# Fitting an antibody to a cold-shock domain

A lysine, with its long, positively charged side chain, sits in a loop just past two aspartates and between two glycines. It belongs to the target, a cold-shock domain (CSD) protein from Planococcaceae. The binder is an antibody Fv, numbered sequentially along its heavy and light chains.

Target: MEGKVKSFDDGKGVGMITGDNGEDFFFEEIDINVDGFRKLNPGQPVKFTIYEGVADKERVATNVTLVF

Starting design: VH: QVQLQQSGAELARPGASVKLSCKASGYTFTDHFMNWVKQRTGQGLEWIGEILPVPDLIYYNEKFKGKATLTADKSSSTAYMQLSSLTSEDSAVYFCTRDGSYRSIIIDSFDYWGQGTLVTVSA VL: QAVVTQESALTTSPGETVTLTCRSSTGAVTESHDANWVQEKPDHLFTGLIGGTSNRIPGVPARFSGSLIGDKAALTITGAQTEDEAIYFCALRYRRVVVFGGGTKLTVL

Modelled complex:
């Protein structure tokens, strides 16, 4: 799935992505799968994987990578 | 109107366990971290830990690992903290307090507080 | 283990501007520490004032402001009022751990 970073809290190491489907997805800095990046800035285009059929993780993103 | 209603005072023996509750209303419970804070008489505040009910994300102060266990029931909008192996050092007032919503601009804030639960541990 | 340090007590007068500070033992306080300010009034009445260093919580009077000053987080009360007599705690986040300061007792005479 593709989207853009909505927000990132550098202190907590957590953020939100607005997917291209208009839905918001939660992510942690540990799920940023890009060497040398421990945070992302609002507006950054990204690709990410979602948890399907997992209770309490329906709006969780993982394997977040940059889109250029 | 945001409200955090905490459970009543606890009197316990050393070695026992107690489970404190914090019922949230007036906001989307799953969109906010819930924090637990300890205040001993005449002392400052100690942060125990926090829980985000979805995706069930929990962080502890290292000093409280093994002492405190945080859980949440999203169906009842209630956060819980269990204190185990109680000693006199656990006698304190315990507060729940929430952070701001992570779904908007993430703002780390302790905006609303529960009324506190007194835990007394005595032989 | 980080230690967060605040003035133990400050005295001001109605109408004066007072600044409370929040120091970290690890170095300069930055935006990533998400400095929080909380007011405690008698009978354990806690109210959040500031989050994320400078973001005033809705409903908090405009005389309360948060900032970074030098290496510290700061809470400034512009035009202190007698009702502002309270204990003020700061909290700093060190990644996934929160540490509270010892609190500042503000007296307004």
């Amino acid at each position: 799935m593709e989207g853009k970073v909505k927000s990132f809290d550098d202190g907590k190491g957590v953020g939100m992505i607005t997917g291209d489907n208009g839905e918001d997805f939660f992510f942690e800095e540990i799920d940023i799968n890009v060497d040398g990046f421990r945070k992302l800035n609002p507006g950054q285009p990204v690709k990410f994987t979602i948890y399907e059929g997992v209770a309490d993780k329906e709006r969780v993103a993982t394997n977040v990578t940059l889109v250029f | 109107q945001v409200q955090l209603q905490q459970s009543g005072a606890e009197l316990a023996r050393p070695g026992a366990s107690v489970k404190l509750s914090c019922k949230a209303s007036g906001y989307t419970f799953t969109d906010h971290f819930m924090n637990w804070v300890k205040q001993r008489t005449g002392q400052g505040l100690e942060w125990i830990g926090e829980i985000l009910p979805v995706p069930d994300l929990i962080y502890y102060n290292e000093k409280f690992k093994g002492k405190a266990t945080l859980t949440a029931d999203k169906s009842s909008s209630t956060a819980y903290m269990q204190l185990s192996s109680l000693t006199s050092e656990d006698s304190a007032v315990y507060f729940c307090t929430r952070d701001g919503s992570y779904r908007s601009i993430i703002i780390d804030s302790f905006d609303y507080w529960g009324q506190g639960t007194l835990v007394t541990v005595s032989a | 283990q980080a230690v967060v340090t605040q003035e133990s007590a400050l005295t001001t007068s109605p109408g004066e501007t007072v600044t409370l500070t929040c120091r970290s033992s690890t170095g300069a306080v930055t935006e990533s520490h998400d400095a929080n300010w909380v007011q405690e009034k008698p009978d354990h009445l806690f109210t959040g004032l500031i989050g994320g260093t400078s973001n005033r919580i809705p409903g908090v009077p405009a005389r309360f402001s948060g900032s970074l000053i030098g290496d510290k987080a700061a809470l400034t009360i512009t035009g202190a009022q007698t009702e502002d007599e309270a204990i003020y705690f700061c909290a700093l986040r060190y990644r996934r751990v929160v540490v509270f300061g010892g609190g500042t007792k503000l007296t307004v005479l």

All structures and binding effects here are computed, and only experiments could confirm them. Each trial is compared with the current lead, initially the starting design, for which no reliable binding pose is predicted.

## The antibody's binding loops

What do heavy L57H, Y59F and D99A do together? Predicted binding is reduced. The mutations make an aliphatic side chain more polar, remove a hydroxyl and remove a negative charge. Neither design docks convincingly, so contacts cannot explain the difference, and the starting design remains the lead.

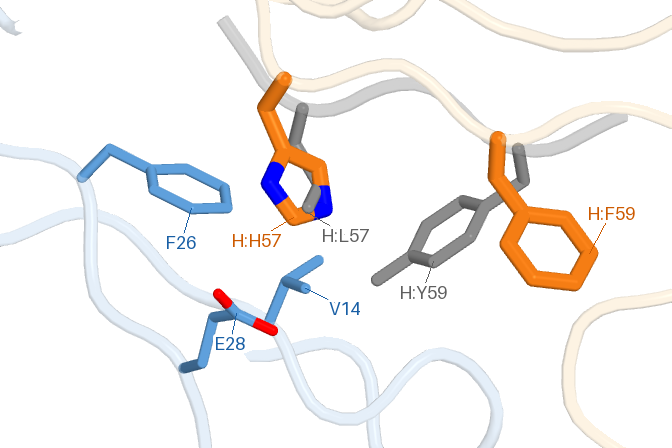
Heavy L57H and Y59F near target V14, F26 and E28, with the old binder laid onto the new pose (old side chains gray, new ones orange, target residues blue). Each close-up shows one of several predicted models, with close polar atoms joined by dashes; the text goes by what most predictions agree on, which may be fewer bonds.

How does the design respond to heavy Y102N and I106R? The pair is expected to reduce affinity and is dropped. CDR-H3 trades an aromatic ring for a small amide and a hydrophobic side chain for a charged one. With the pose still uncertain, the cause is unclear.

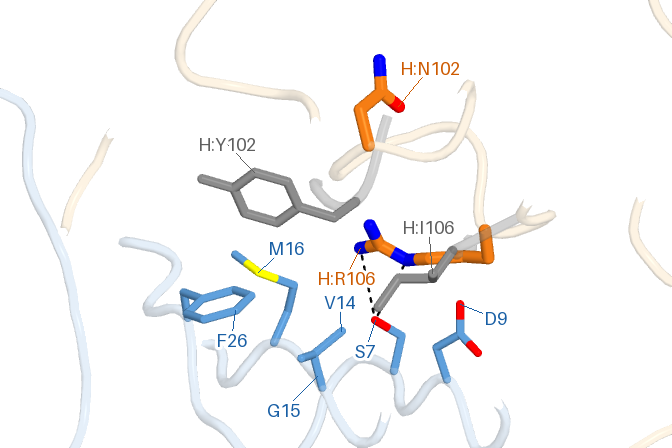
Heavy I106R and Y102N beside target S7, D9, M16 and F26.

What follows from heavy Y102E and light S32E? They are predicted to destabilize the complex, so the lead stands. Both add negative charge, and heavy position 102 again loses its ring, but there are no dependable contacts to interpret.

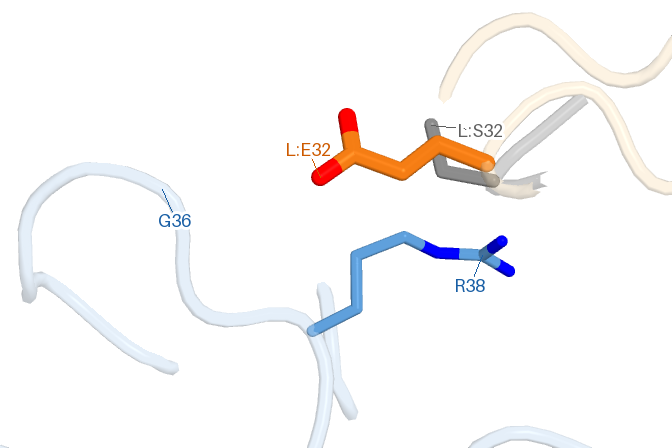
Light S32E near target G36 and R38, with the old binder laid onto the new pose.

What is the effect of heavy F33Y, heavy P55F and light D34E? Predicted binding is improved, and this design becomes the current lead. A well-defined pose appears. Heavy Y33 lies against target K12, while heavy F55 meets target F26 and V60, a hydrophobic surface suited to a phenyl ring. Light E34 rests on target G11 and hydrogen-bonds to its backbone, despite the like charge of target D9 nearby. The three mutations arrive together, so none can be credited alone.

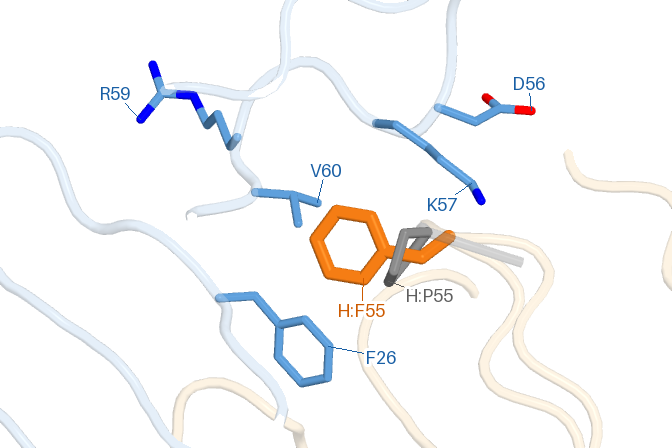
Heavy P55F with target F26, R59 and V60.

## Around target G11, K12 and F26

How do heavy D99R and light R95P fare? They are predicted to be severely damaging and are discarded. In the lead, heavy D99 forms a salt bridge with target K12. Light R95 forms salt bridges with target D10 and E29 and hydrogen-bonds to the D10 backbone. The mutations reverse the first charge and erase the second, and proline also constrains the loop. Either could explain why the variant has no reliable pose.

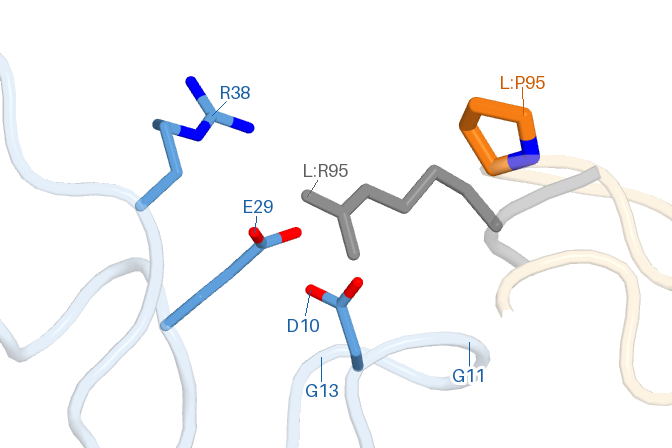
Light R95P near target D10, E29 and R38, with the variant laid onto the earlier design's pose.

What happens with heavy Y33G and Y59N? Affinity is expected to fall, and the lead is kept. Heavy Y33 packs against target K12 and heavy Y59 hydrogen-bonds to target E28, whereas neither smaller replacement holds a steady contact. The pose shifts: heavy E50 loses its salt bridge to target K12, and heavy L52 and L57 leave target F26. New packing on target V14 and F26 apparently does not compensate.

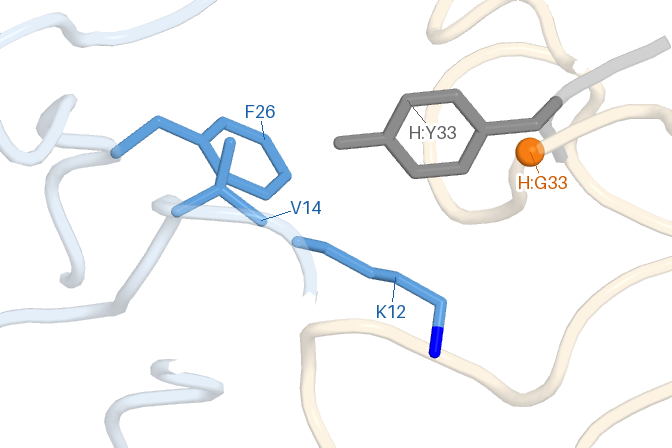
Heavy Y33G beside target K12, V14 and F26.

What comes of heavy V54K with light E34Y? The combination is predicted to destabilize the complex and is set aside. Heavy V54 only grazes target D56, while light E34 bonds to the target G11 backbone. A lysine near an aspartate might seem attractive, but the variant has no trustworthy pose in which to examine it.

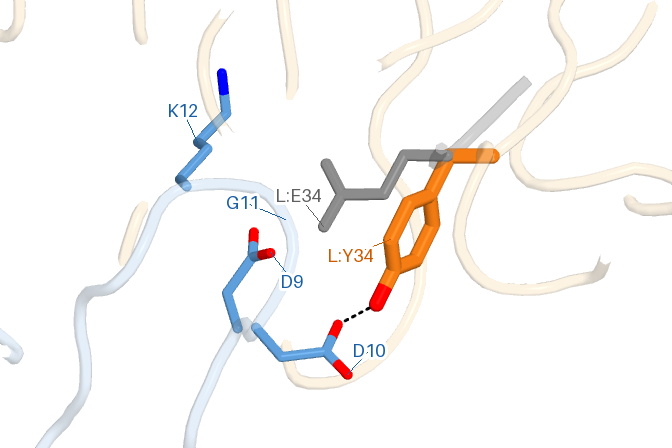
Light E34Y near target D9, D10, G11 and K12.

And if light E34Y is paired with heavy I105Q? Predicted binding is reduced, leaving the lead in place. Light Y34 still packs on target G11 and hydrogen-bonds to target D9 and the D10 backbone, but the bond to the G11 backbone is gone. Heavy Q105, like the isoleucine, only brushes the target near S7. These plausible contacts do not readily explain the loss.

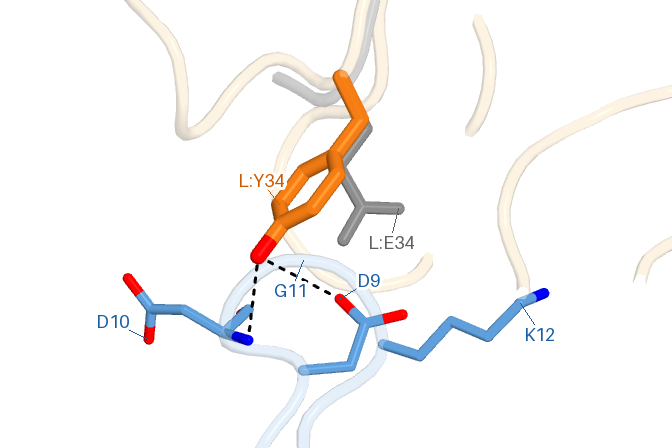
Light E34Y with target residues D9 through K12.

Where do heavy V54K and D99W take the design? They are expected to reduce affinity sharply and are not kept. Tryptophan puts a bulky, neutral ring in place of the aspartate that pairs with target K12, and the pose becomes unreliable. That also happens in the earlier trial containing heavy V54K, so the blame cannot be assigned to tryptophan alone.

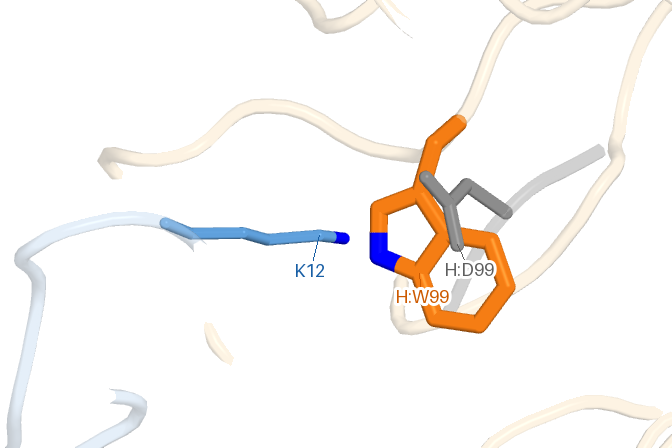
Heavy D99W next to target K12.

What about heavy Y33D and L52F? The complex is predicted to be strongly destabilized, and the lead stays. Heavy Y33 packs on target K12 and heavy L52 on target F26, but the variant lacks a credible pose. Aspartate may complement the lysine's charge, yet it offers no broad face for its hydrocarbon stem. Phenylalanine may also crowd the space that leucine fills.

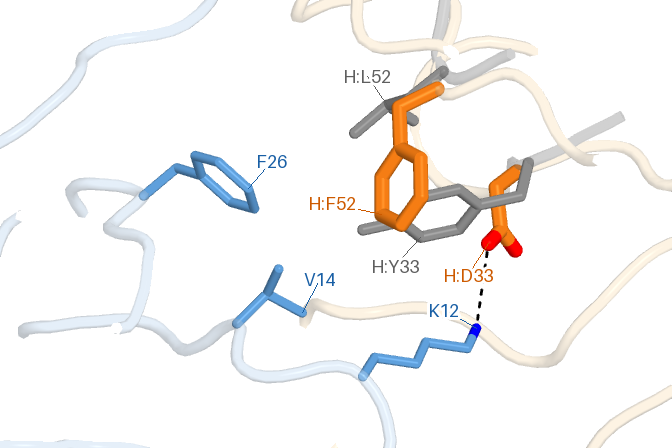
Heavy Y33D and L52F near target K12, V14 and F26.

## The CDR3 loops and their neighbours

What do light E31T and R93Y bring? They are expected to enhance affinity, and both enter the current lead. Light R93 packs on target G11 and K12, placing its positive charge near the lysine's. Tyrosine keeps that packing without the repulsion, a likely reason for the gain. Light position 31 has no steady contact before or after, though neighbouring light S32 now packs on target D10, so an indirect contribution is possible.

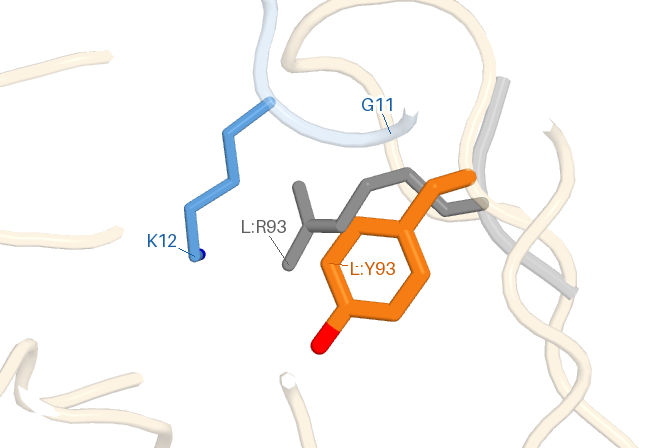
Light R93Y beside target G11 and K12.

How do heavy R103K and D108Y compare with that design? The pair is predicted to be advantageous and is carried forward as the current lead. Heavy D108 packs on target K12 but sits near the negative charge of target D9. Heavy Y108 has no steady contact, nor does either residue at heavy position 103. Relief of repulsion may account for the gain, although neither mutation is tested alone.

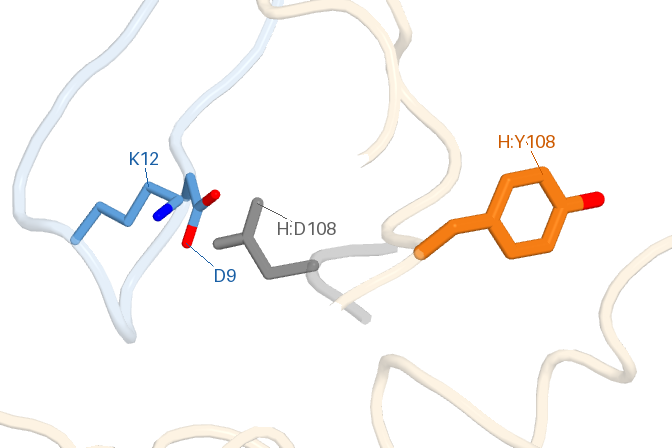
Heavy D108Y near target D9 and K12.

What results from heavy F55Q and Y102D? Predicted binding is greatly reduced, so both are rejected. In the lead, heavy F55 packs on target F26, R59 and V60, and heavy Y102 on target M16 and F26. The variant cannot be placed with confidence. An amide and a carboxylate are probably poor substitutes for rings on this largely hydrophobic patch.

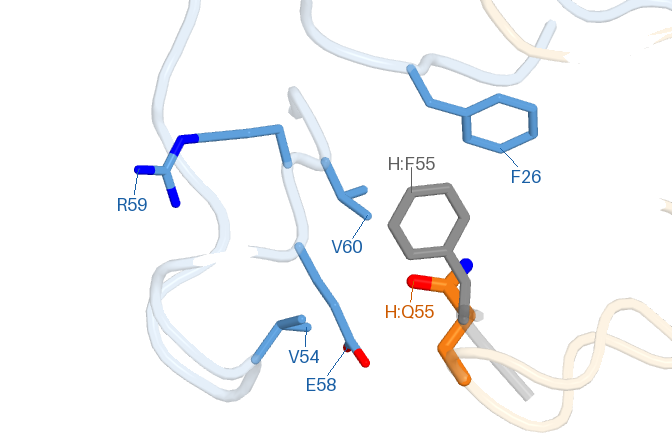
Heavy F55Q near target F26, R59 and V60, with the variant laid onto the earlier design's pose.

## Along the target's D9–G13 stretch

What is the outcome of heavy Y102F with light R95M and R96A? The set is predicted to be damaging, and the lead is unchanged. Heavy F102 preserves the packing on target M16 and F26. Light A96 keeps the backbone-to-backbone hydrogen bond with target G11, though it loses the bond to the K12 backbone. Light M95 merely grazes target G11, giving up the salt bridges to target D10 and E29 and the hydrogen bonds to the D10 and R38 backbones. This seems the likeliest cost, and a new bond from light Y93 to target K12 does not offset it.

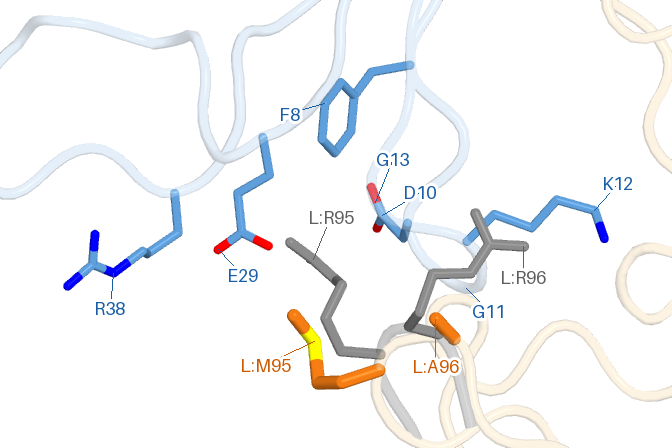
Light R95M and R96A with target D10, G11, K12, E29 and R38.

What do heavy D99Y and light R95N change? Affinity is expected to drop steeply, and neither is retained. Heavy Y99 packs on target K12 and hydrogen-bonds to target D9, but cannot form the aspartate's salt bridge. Light N95, short and neutral, makes only glancing contact with target G11 and R38. Light R96 gains a salt bridge to target E28, which appears too little to replace the lost charge pairs.

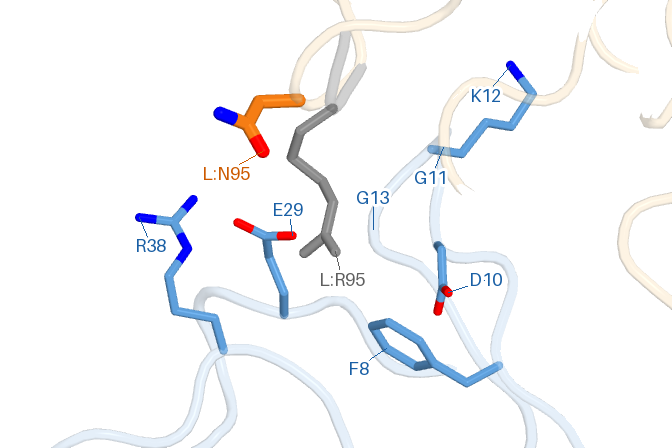
Light R95N near target D10, G11, E29 and R38.

How does the complex take light S32A and Y93T? It is predicted to be destabilized, so the lead holds. Light T93 still packs on target G11 but no longer on K12, and light A32 has only a faint touch on target D10 and G11. Light R95, though unmutated, loses its bonds to target D10 and its packing on G13. The larger or more polar originals may help position that arginine.

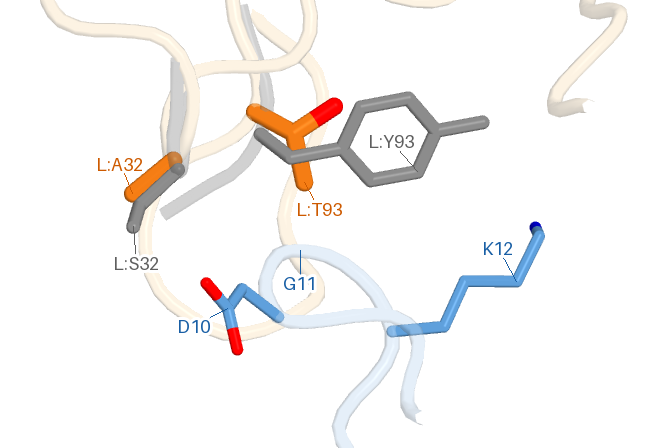
Light Y93T and S32A beside target D10, G11 and K12.

What follows from heavy Y59R, heavy D99Q and light S32Y? They are predicted to be highly damaging and are dropped. Heavy R59 turns a hydrogen bond with target E28 into a salt bridge, while heavy Q99 turns the salt bridge with target K12 into a hydrogen bond. Light Y32 still packs on target D10, but light R95 and E34 lose their salt bridge and backbone bond to it, respectively. The new charge pair, and fresh packing by heavy Y108, apparently cannot cover these losses.

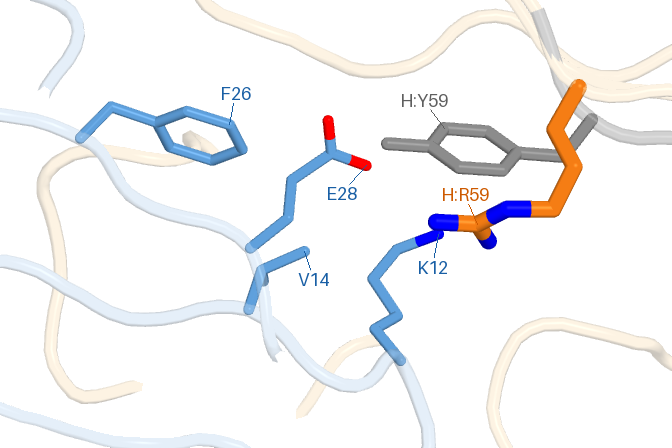
Heavy Y59R with target K12, V14, F26 and E28.

What happens with light E34N, R95Q and R96Y? They are expected to reduce affinity greatly, and the lead is retained. Light N34 hydrogen-bonds to target D9 but gives up the bonds to the D10 and G11 backbones. Light Q95 scarcely reaches target G11 and forms no salt bridge. Light Y96 keeps the backbone bond with target G11 and adds a hydrogen bond to E29, probably a poor exchange for arginine's charge pairing there.

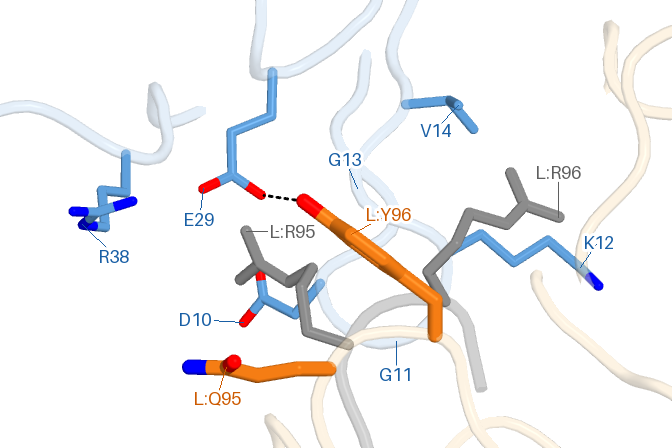
Light R95Q and R96Y near target D10, G11, K12 and E29.

## The whole interface

The best design carries heavy F33Y, P55F, R103K and D108Y, with light E31T, D34E and R93Y. Its predicted binding is greatly improved over the start, and its interface is modelled with confidence.

Final design: VH: QVQLQQSGAELARPGASVKLSCKASGYTFTDHYMNWVKQRTGQGLEWIGEILPVFDLIYYNEKFKGKATLTADKSSSTAYMQLSSLTSEDSAVYFCTRDGSYKSIIIYSFDYWGQGTLVTVSA VL: QAVVTQESALTTSPGETVTLTCRSSTGAVTTSHEANWVQEKPDHLFTGLIGGTSNRIPGVPARFSGSLIGDKAALTITGAQTEDEAIYFCALYYRRVVVFGGGTKLTVL

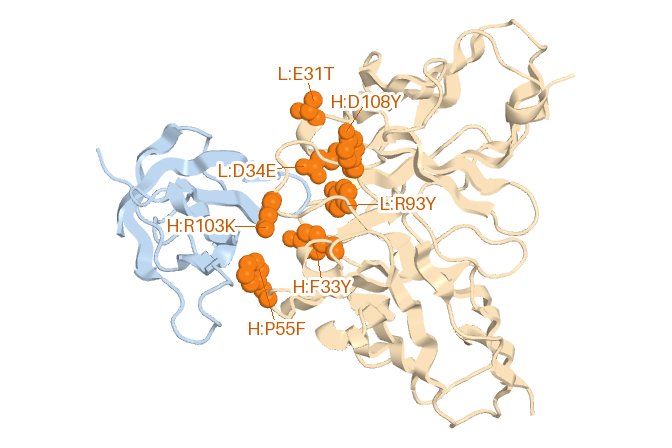
The final complex, with the target pale blue, the binder pale orange and side chains that differ from the start as orange spheres.

Since mutations always come in groups, preferences at single positions are inferences. Around target K12, the predictions favor acids at heavy 50 and 99 to pair with its charge, and tyrosines at heavy 33 and light 93 to pack against it. They favor arginine at light 95, bridging target D10 and E29. Every trial that replaces heavy D99 or light R95 has reduced predicted binding.

The target's loop backbone is met by glutamate at light 34 and by light R96, whose main-chain bond to target G11 survives a change to alanine or tyrosine. On the patch of target M16, F26 and V60, the predictions favor rings at heavy 55 and 102, supported by leucines at heavy 52 and 57. Heavy Y59 supplies a hydrogen bond to target E28.

The changes to avoid are those that make this hydrophobic cover polar, shrink the tyrosines flanking target K12, or trade the central salt bridges for neutral contacts. The predictions also favor neutral residues at light 93 and heavy 108, where like charges would otherwise face target K12 and D9.